The starting design is a nanobody, a single antibody domain that meets its target mainly through three loops, CDR1, CDR2 and CDR3. Its target is a plant version of RecQ-mediated genome instability protein 2, possibly only one domain of it.

Target sequence: MDYKLAALKLMSGQLKDVSTSKSGMTFGGILFQRAWIQGTLVAQTEQGRFYVDDGTGIVELQLSNEHLLRNWKIGMYVMTIGLLFMRTGEPPLIRVHKMVDLSGSPDREAMWYLEVIEAYKMFYDFSFEE

Starting design: QVQLVETGGGLVQAGGSLRLSCAASGNISGIFRMGWFRQAPGKQRELVAAINIILLAAYADSVKGRFTISRDNTKGSVYLQMNSLKPEDTAVYYCAARVLLSSGRTTNYWGRGTQVTVSS

The predicted pose of the binder on its target:
């Protein structure tokens, strides 16, 4: 698995539109492996995985030992990038490559929805409709 | 402000190949999406393939696996490699570019088209 493919900026609610096949996952016909999700940590499982909620859905985060050295707490607003795994009957899972605490930057939360909209309009939408 | 010129069309037998080229000129710095459309007689123009400035591409289902869109980032040219051509691919093929203007609005430019005819 080559992790050099760019992560797609997505809201968690868009993940229901991801298609899976033998050739991989696609969003709007775009082959990808990694998702960029930002949201609030709202719960932690007994295995130490976090749930992140961006207001449109829930994604579960699997953190490496290196990331677990950081003191993550429920209520933090985070940026997370990692390998996306779509699961039947459970929230999507991200195996985290990078995670950043954005709690001290409230403007980042306010702008995230617009950033996702812009990414879609510029890079994930292939239409030529006016 | 953007002019698009298609080349490479022609007559080819079923099963054959053609390569279309599209040269963009003028104020090309704002182009963020390019693509190929086709229009057969009596039918509506349809998207065949599109590619963006980070080289992500999408294809119509009818051409997946047979056609490949590519872009030369240094020239701003876009290409369509068409393999395993079928009579159903017969159409005028148009190059399109979508441009982000300084106003923040977007607009499309279209080429004049090139005829592709696939004989059985």

Residues are numbered sequentially along each chain, not by an antibody scheme. Both the structures and the changes in binding described here are a computer model's predictions; nobody has observed them in an experiment.

How does the starting design sit? In the model, it grips the target's tail, from Phe123 to Glu130, and reaches a nearby loop around Ile30. Two target rings dominate. Phe126 lies against binder Ala50 and Ala58, while Phe128 lies against binder Phe37, Leu47 and Ala96. Polar side chains hold the tail's backbone: binder Arg33 hydrogen-bonds to that of Lys121, Asp125 and Ser127, Asn52 to Phe123, Arg98 to Glu129, and Asn108 to Phe128. Around them, binder Phe32 covers target Met122, Ile53 and Ile54 cover Phe123, and Leu56 covers Ile30.

## Positions 50 and 96

What happens when two small residues become large aromatic ones, p.Ala50Phe in CDR2 and p.Ala96Trp in CDR3?

Prediction: the pair is strongly disfavored by the calculation, so the starting design remains the best design so far. Ala50 had rested on target Phe126 and Ala96 on target Phe128. With both substitutions, the model no longer finds a placement it trusts. A likely reason is size: the new rings need room that two methyl groups did not. The pair cannot show which one matters more.

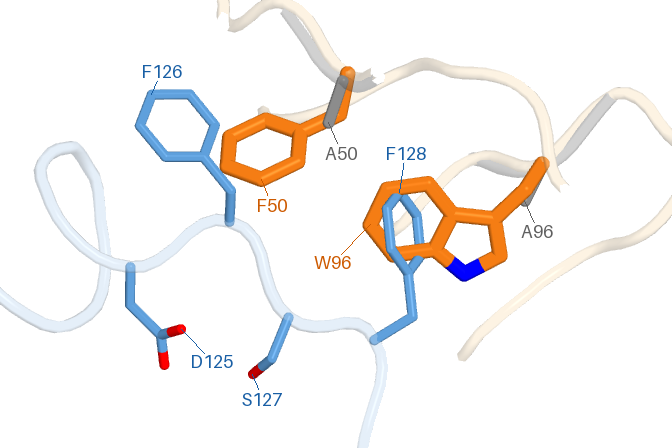
p.Ala50Phe and p.Ala96Trp, with the old side chains gray, the new ones orange and target residues Asp125, Phe126, Ser127 and Phe128 blue. Throughout, dashed lines are the polar contacts of just the one model drawn; the description keeps to bonds found in a majority of the models.

## Positions 50 and 56

Now go smaller at 50 and stiffer at 56: what do p.Ala50Gly and p.Leu56Pro do in CDR2?

Prediction: binding is much weaker, and neither substitution is kept. Ala50 loses the methyl group that met target Phe126, and Leu56 loses the side chain that covered target Ile30. No dependable pose replaces them. The inference is that lost hydrophobic surface hurts, though the two effects cannot be separated.

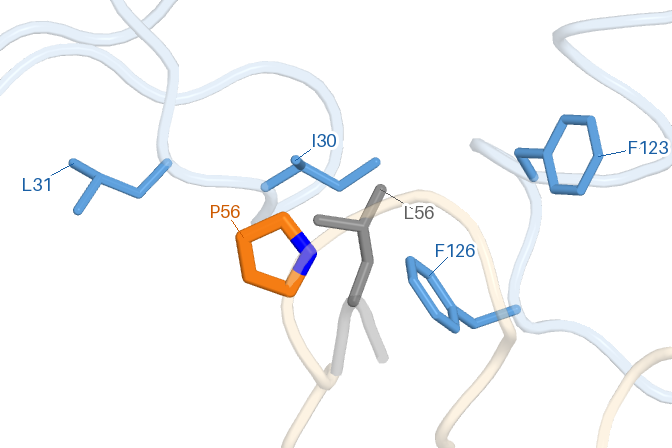
p.Leu56Pro beside target residues Ile30, Leu31, Phe123 and Phe126.

## Positions 32 and 52

What if CDR1 gains a hydroxyl through p.Phe32Tyr while CDR2 gains a large ring through p.Asn52Trp?

Prediction: affinity falls a long way, and the best design so far is unchanged. Phe32 had covered target Met122. Asn52 had touched target Phe123 and hydrogen-bonded to its backbone. The model cannot place the variant with confidence. Tryptophan is far bulkier and less polar than asparagine, so it is probably a poor stand-in at 52, but the partner substitution may contribute.

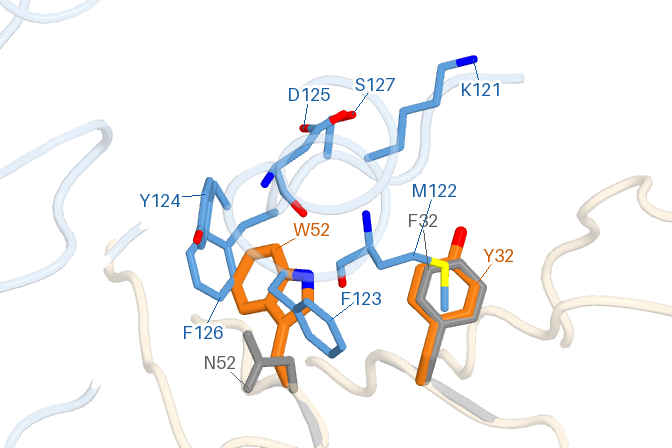
p.Asn52Trp and p.Phe32Tyr near target residues Lys121, Met122, Phe123, Tyr124, Asp125, Phe126 and Ser127.

## Positions 51 and 58

Can CDR2 carry more hydrophobic bulk, with p.Ile51Phe and p.Ala58Leu together?

Prediction: the variant is harmful, though less drastically than those before it, and it is set aside. Ala58 had rested on target Phe126, which Ile51 only grazed. Afterwards the pose is uncertain. The contacts do not explain the loss: both new side chains are hydrophobic, as is Phe126, and nothing shows which one causes trouble.

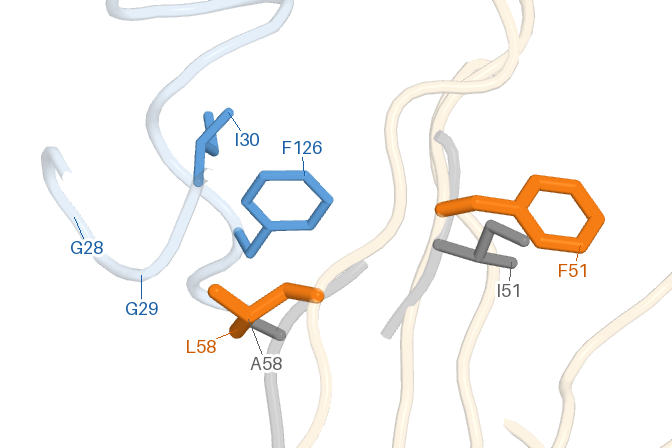
p.Ala58Leu and p.Ile51Phe near target residues Gly28, Gly29, Ile30 and Phe126.

## Positions 33 and 103

Is positive charge enough at position 33? Try p.Arg33Lys in CDR1 with p.Ser103Gly in CDR3.

Prediction: binding is weaker, by a clear but not extreme margin, so neither substitution is carried forward. Arg33 had held the target backbone at three residues and lain against Phe126 and Phe128, whereas Ser103 had no steady contact. The variant's own pose is unreliable. Lysine keeps the charge but has fewer groups for hydrogen bonding, which may be why it falls short.

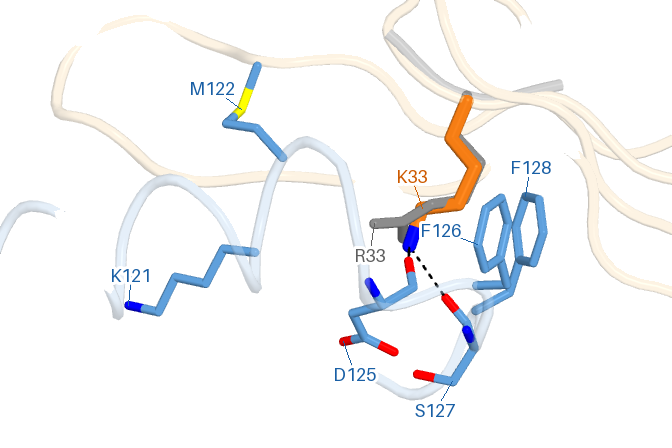
p.Arg33Lys near target residues Lys121, Met122, Asp125, Phe126, Ser127 and Phe128.

## Positions 52 and 108

What if two asparagines turn hydrophobic, as p.Asn52Val in CDR2 and p.Asn108Trp in CDR3?

Prediction: the calculation strongly disfavors this variant, and the best design so far stands. Asn52 had hydrogen-bonded to the backbone of target Phe123. Asn108 had done the same at target Phe128 and also bonded to Glu130. No credible pose shows these links surviving. Valine's side chain cannot hydrogen-bond, a probable part of the loss, but the share due to each position is unknown.

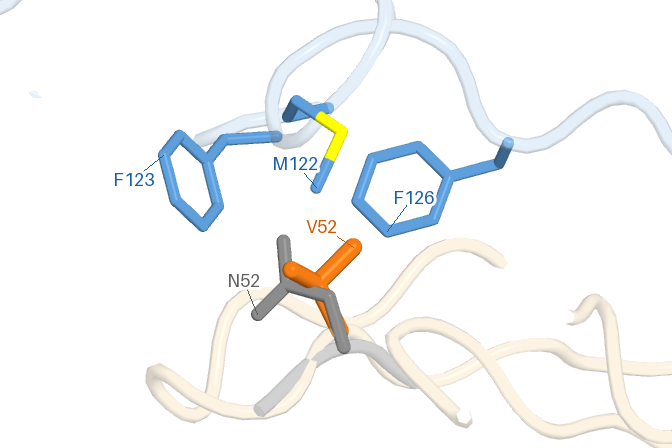
p.Asn52Val near target residues Met122, Phe123 and Phe126.

## Positions 33 and 53

How does the design respond when p.Arg33Ala trims CDR1 and p.Ile53His adds a polar ring to CDR2?

Prediction: affinity is much lower, and both substitutions are dropped. Arg33 had anchored the tail's backbone, while Ile53 had covered target Phe123. The model again gives no trustworthy arrangement. Alanine has neither the charge nor the hydrogen-bonding groups of arginine, which plausibly accounts for some of the damage; histidine's part is unresolved.

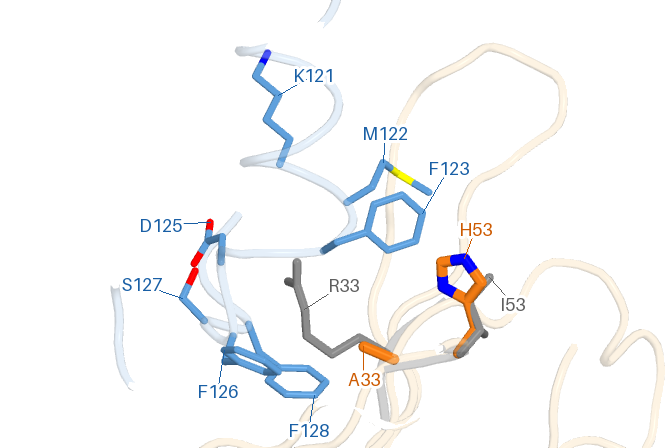
p.Arg33Ala and p.Ile53His near target residues Lys121, Met122, Phe123, Asp125, Phe126, Ser127 and Phe128.

## Positions 55 and 57

What do p.Leu55Gly and p.Ala57Asp do, both in CDR2?

Prediction: the pair is helpful, and it becomes the best design so far, now carrying Gly55 and Asp57. Position 55 has no steady target contact before or after. Ala57 had lightly touched target Gly29 and Phe126; Asp57 only grazes Phe126. These contacts do not explain the gain, and the pair leaves open which substitution provides it.

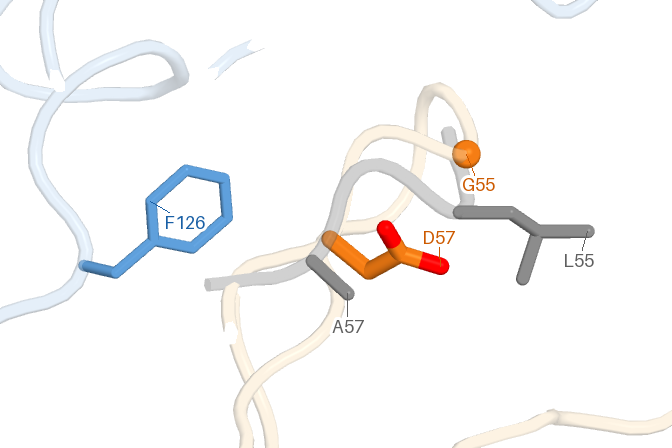
p.Ala57Asp and p.Leu55Gly near target residue Phe126.

## Positions 35 and 56

What follows from p.Gly35Val in CDR1 and p.Leu56Glu in CDR2?

Prediction: binding is far weaker, and the best design so far keeps Gly35 and Leu56. Gly35 had only brushed target Phe128. Leu56 had by now settled among target Ile30, Phe123, Tyr124 and Phe126. The variant has no reliable pose. Putting a charged glutamate among mostly hydrophobic side chains is a likely cost, although valine at 35 may matter too.

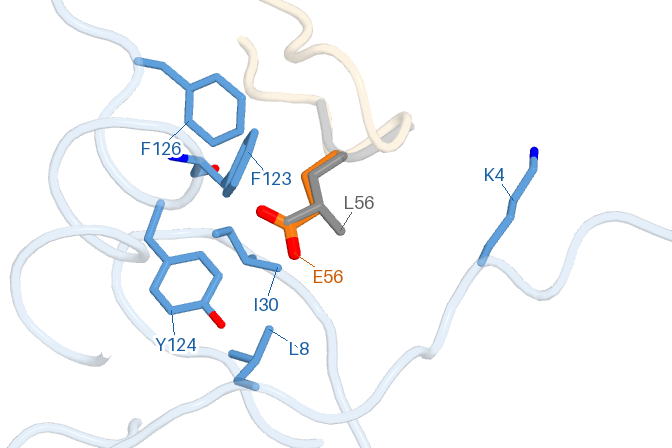
p.Leu56Glu near target residues Lys4, Leu8, Ile30, Phe123, Tyr124 and Phe126.

## Positions 35 and 50

Would modest enlargements fit, with p.Gly35Ser in CDR1 and p.Ala50Leu in CDR2?

Prediction: this variant is very harmful, and nothing is carried forward. Ala50 had met target Phe126, and Gly35 had lightly touched target Phe128. Their replacements leave the model without a confident placement. Both side chains are larger, so crowding is a reasonable inference, but it cannot be assigned to one position.

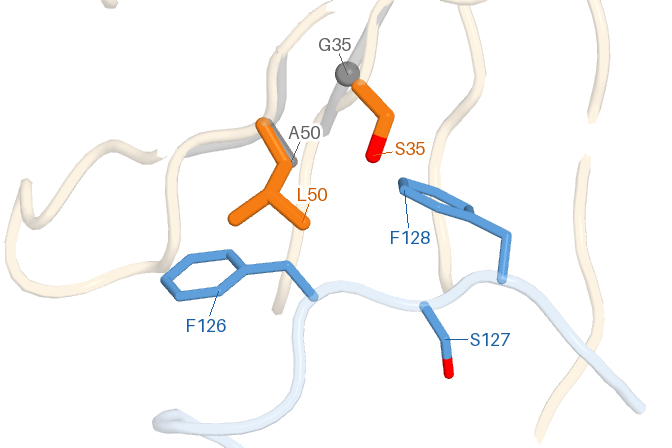
p.Ala50Leu and p.Gly35Ser near target residues Phe126, Ser127 and Phe128.

## Positions 98 and 100

In CDR3, what happens with p.Arg98Tyr and p.Leu100Ile?

Prediction: affinity falls plainly, and the best design so far retains Arg98 and Leu100. This time the pose is clear. Tyr98 still covers target Phe128 but loses the hydrogen bond to the backbone of Glu129, and Ile100 loses a faint touch on Met122. Nearby, binder Leu56 gains Leu8, while Asn52 shifts its packing from Phe123 to Phe126. One possible reason is that tyrosine lacks arginine's positive charge beside an acidic tail.

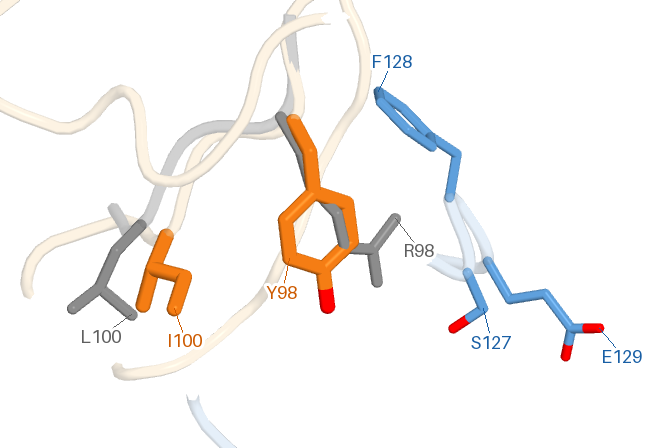
p.Arg98Tyr and p.Leu100Ile near target residues Ser127, Phe128 and Glu129.

## Positions 32 and 58

Swap a ring for a charge in CDR1 and a methyl for a ring in CDR2: what do p.Phe32Asp and p.Ala58Tyr do?

Prediction: binding is stronger, and both substitutions enter the best design so far. Asp32 gives up the contact with target Met122 and makes no steady one. Tyr58 keeps target Phe126 and adds Gly28 and Gly29. Elsewhere, Arg33 loses its bond to Lys121 and Ile53 its contact with Phe123, while Leu47 gains Phe126 and Leu56 gains Leu8. The broader aromatic surface of Tyr58 may help, but Asp32 could also contribute.

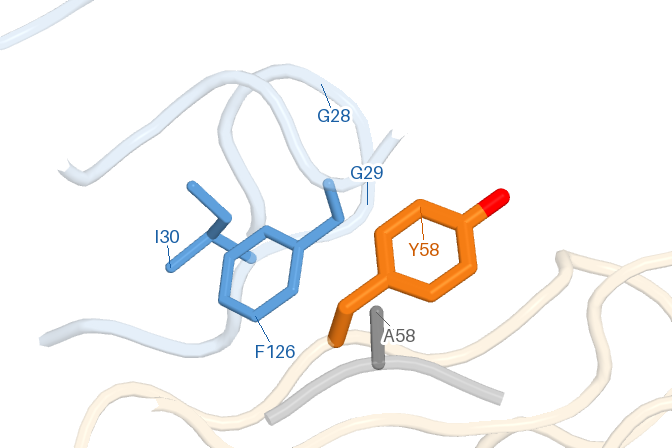
p.Ala58Tyr near target residues Gly28, Gly29, Ile30 and Phe126.

## Positions 52 and 98

What if p.Asn52Tyr in CDR2 joins p.Arg98Met in CDR3?

Prediction: the combination is heavily disfavored, and the best design so far is untouched. Asn52 had bonded to the backbone of target Phe123 and packed against Phe126, while Arg98 had lain on Phe128. No pose is reliable now. Tyrosine lacks asparagine's compact amide and methionine lacks arginine's charge; either loss could plausibly matter.

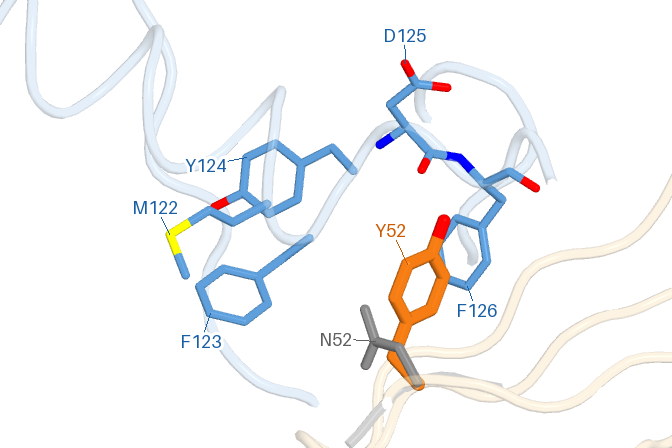
p.Asn52Tyr near target residues Met122, Phe123, Tyr124, Asp125 and Phe126.

## Positions 57 and 98

What happens when p.Asp57Ala restores the original CDR2 residue and p.Arg98Lys exchanges one positive charge for another in CDR3?

Prediction: affinity rises by a large margin, and the variant becomes the best design so far. Position 57 keeps its backbone-to-backbone hydrogen bond with target Leu31, and Lys98 still covers Phe128. Binder Tyr59 gains Leu31, whereas Leu47 and Leu56 lose Phe126. Such mixed changes do not explain so large a gain, nor do they divide it between the substitutions.

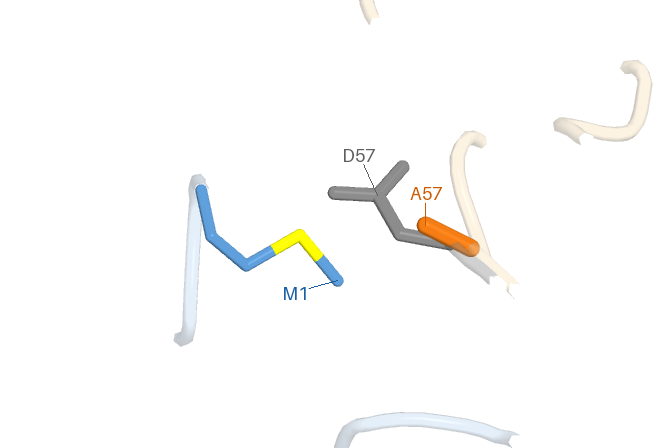
p.Asp57Ala near target residue Met1.

## Positions 52 and 54

How does CDR2 take p.Asn52Met and p.Ile54Leu?

Prediction: binding is much weaker, so Asn52 and Ile54 stay. Asn52 had bonded to the backbone of target Phe123, and Ile54 had packed against that residue. The model loses its confident pose. Methionine cannot replace the amide's hydrogen bonding, a likely contributor; leucine is closer to isoleucine, but its effect is not isolated.

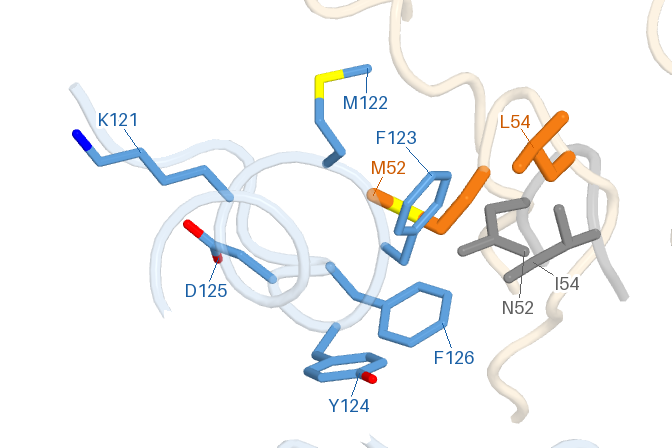
p.Asn52Met and p.Ile54Leu near target residues Lys121, Met122, Phe123, Tyr124, Asp125 and Phe126.

## What this target wants from a binder

The overall best is the variant that brought in Ala57 and Lys98. It differs from the start by p.Phe32Asp, p.Leu55Gly, p.Ala58Tyr and p.Arg98Lys, and its predicted binding is far stronger.

Final design: QVQLVETGGGLVQAGGSLRLSCAASGNISGIDRMGWFRQAPGKQRELVAAINIIGLAYYADSVKGRFTISRDNTKGSVYLQMNSLKPEDTAVYYCAAKVLLSSGRTTNYWGRGTQVTVSS

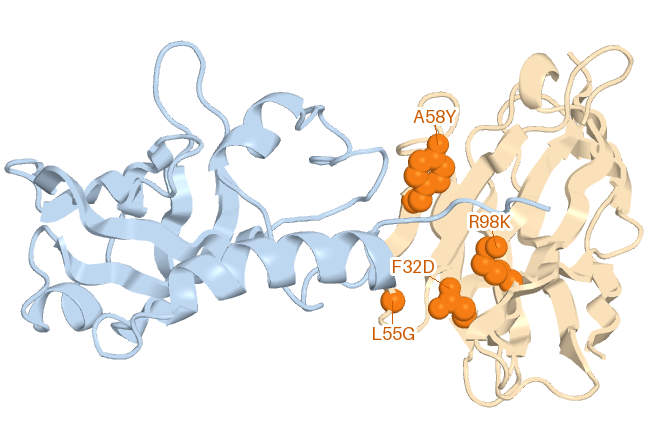
The whole final complex, with the target pale blue, the binder pale orange and the side chains that differ from the start shown as orange spheres.

For the target's tail, the predictions favor arginine at binder position 33, where it hydrogen-bonds to the backbone of Asp125 and Ser127 and pairs with the charge of Asp125. Lysine and alanine both fare worse there, each alongside another substitution. They also favor asparagine at 52: valine, methionine, tyrosine and tryptophan all appear in strongly disfavored pairs. Asn108 looks worth keeping for its polar links to the tail, though only one paired replacement tests it.

Around Phe126 and Phe128, the predictions favor a small residue at 50, since glycine, leucine and phenylalanine each appear in a failing pair. Keeping Ala96 and Gly35 is the cautious choice. Position 58 suits tyrosine in the final design, while leucine there came with a loss. Position 56 favors a hydrophobic leucine facing Leu8, Ile30 and Tyr124, rather than proline or glutamate.

At 98, a positive charge over Phe128 looks useful: lysine arrives with a large gain, tyrosine and methionine with losses. Positions 32 and 55 can change without a steady contact of their own. What to avoid, then, is bulk at 50, loss of the amide at 52, and charge at 56. Because every variant changed two positions, these are leads to test one at a time.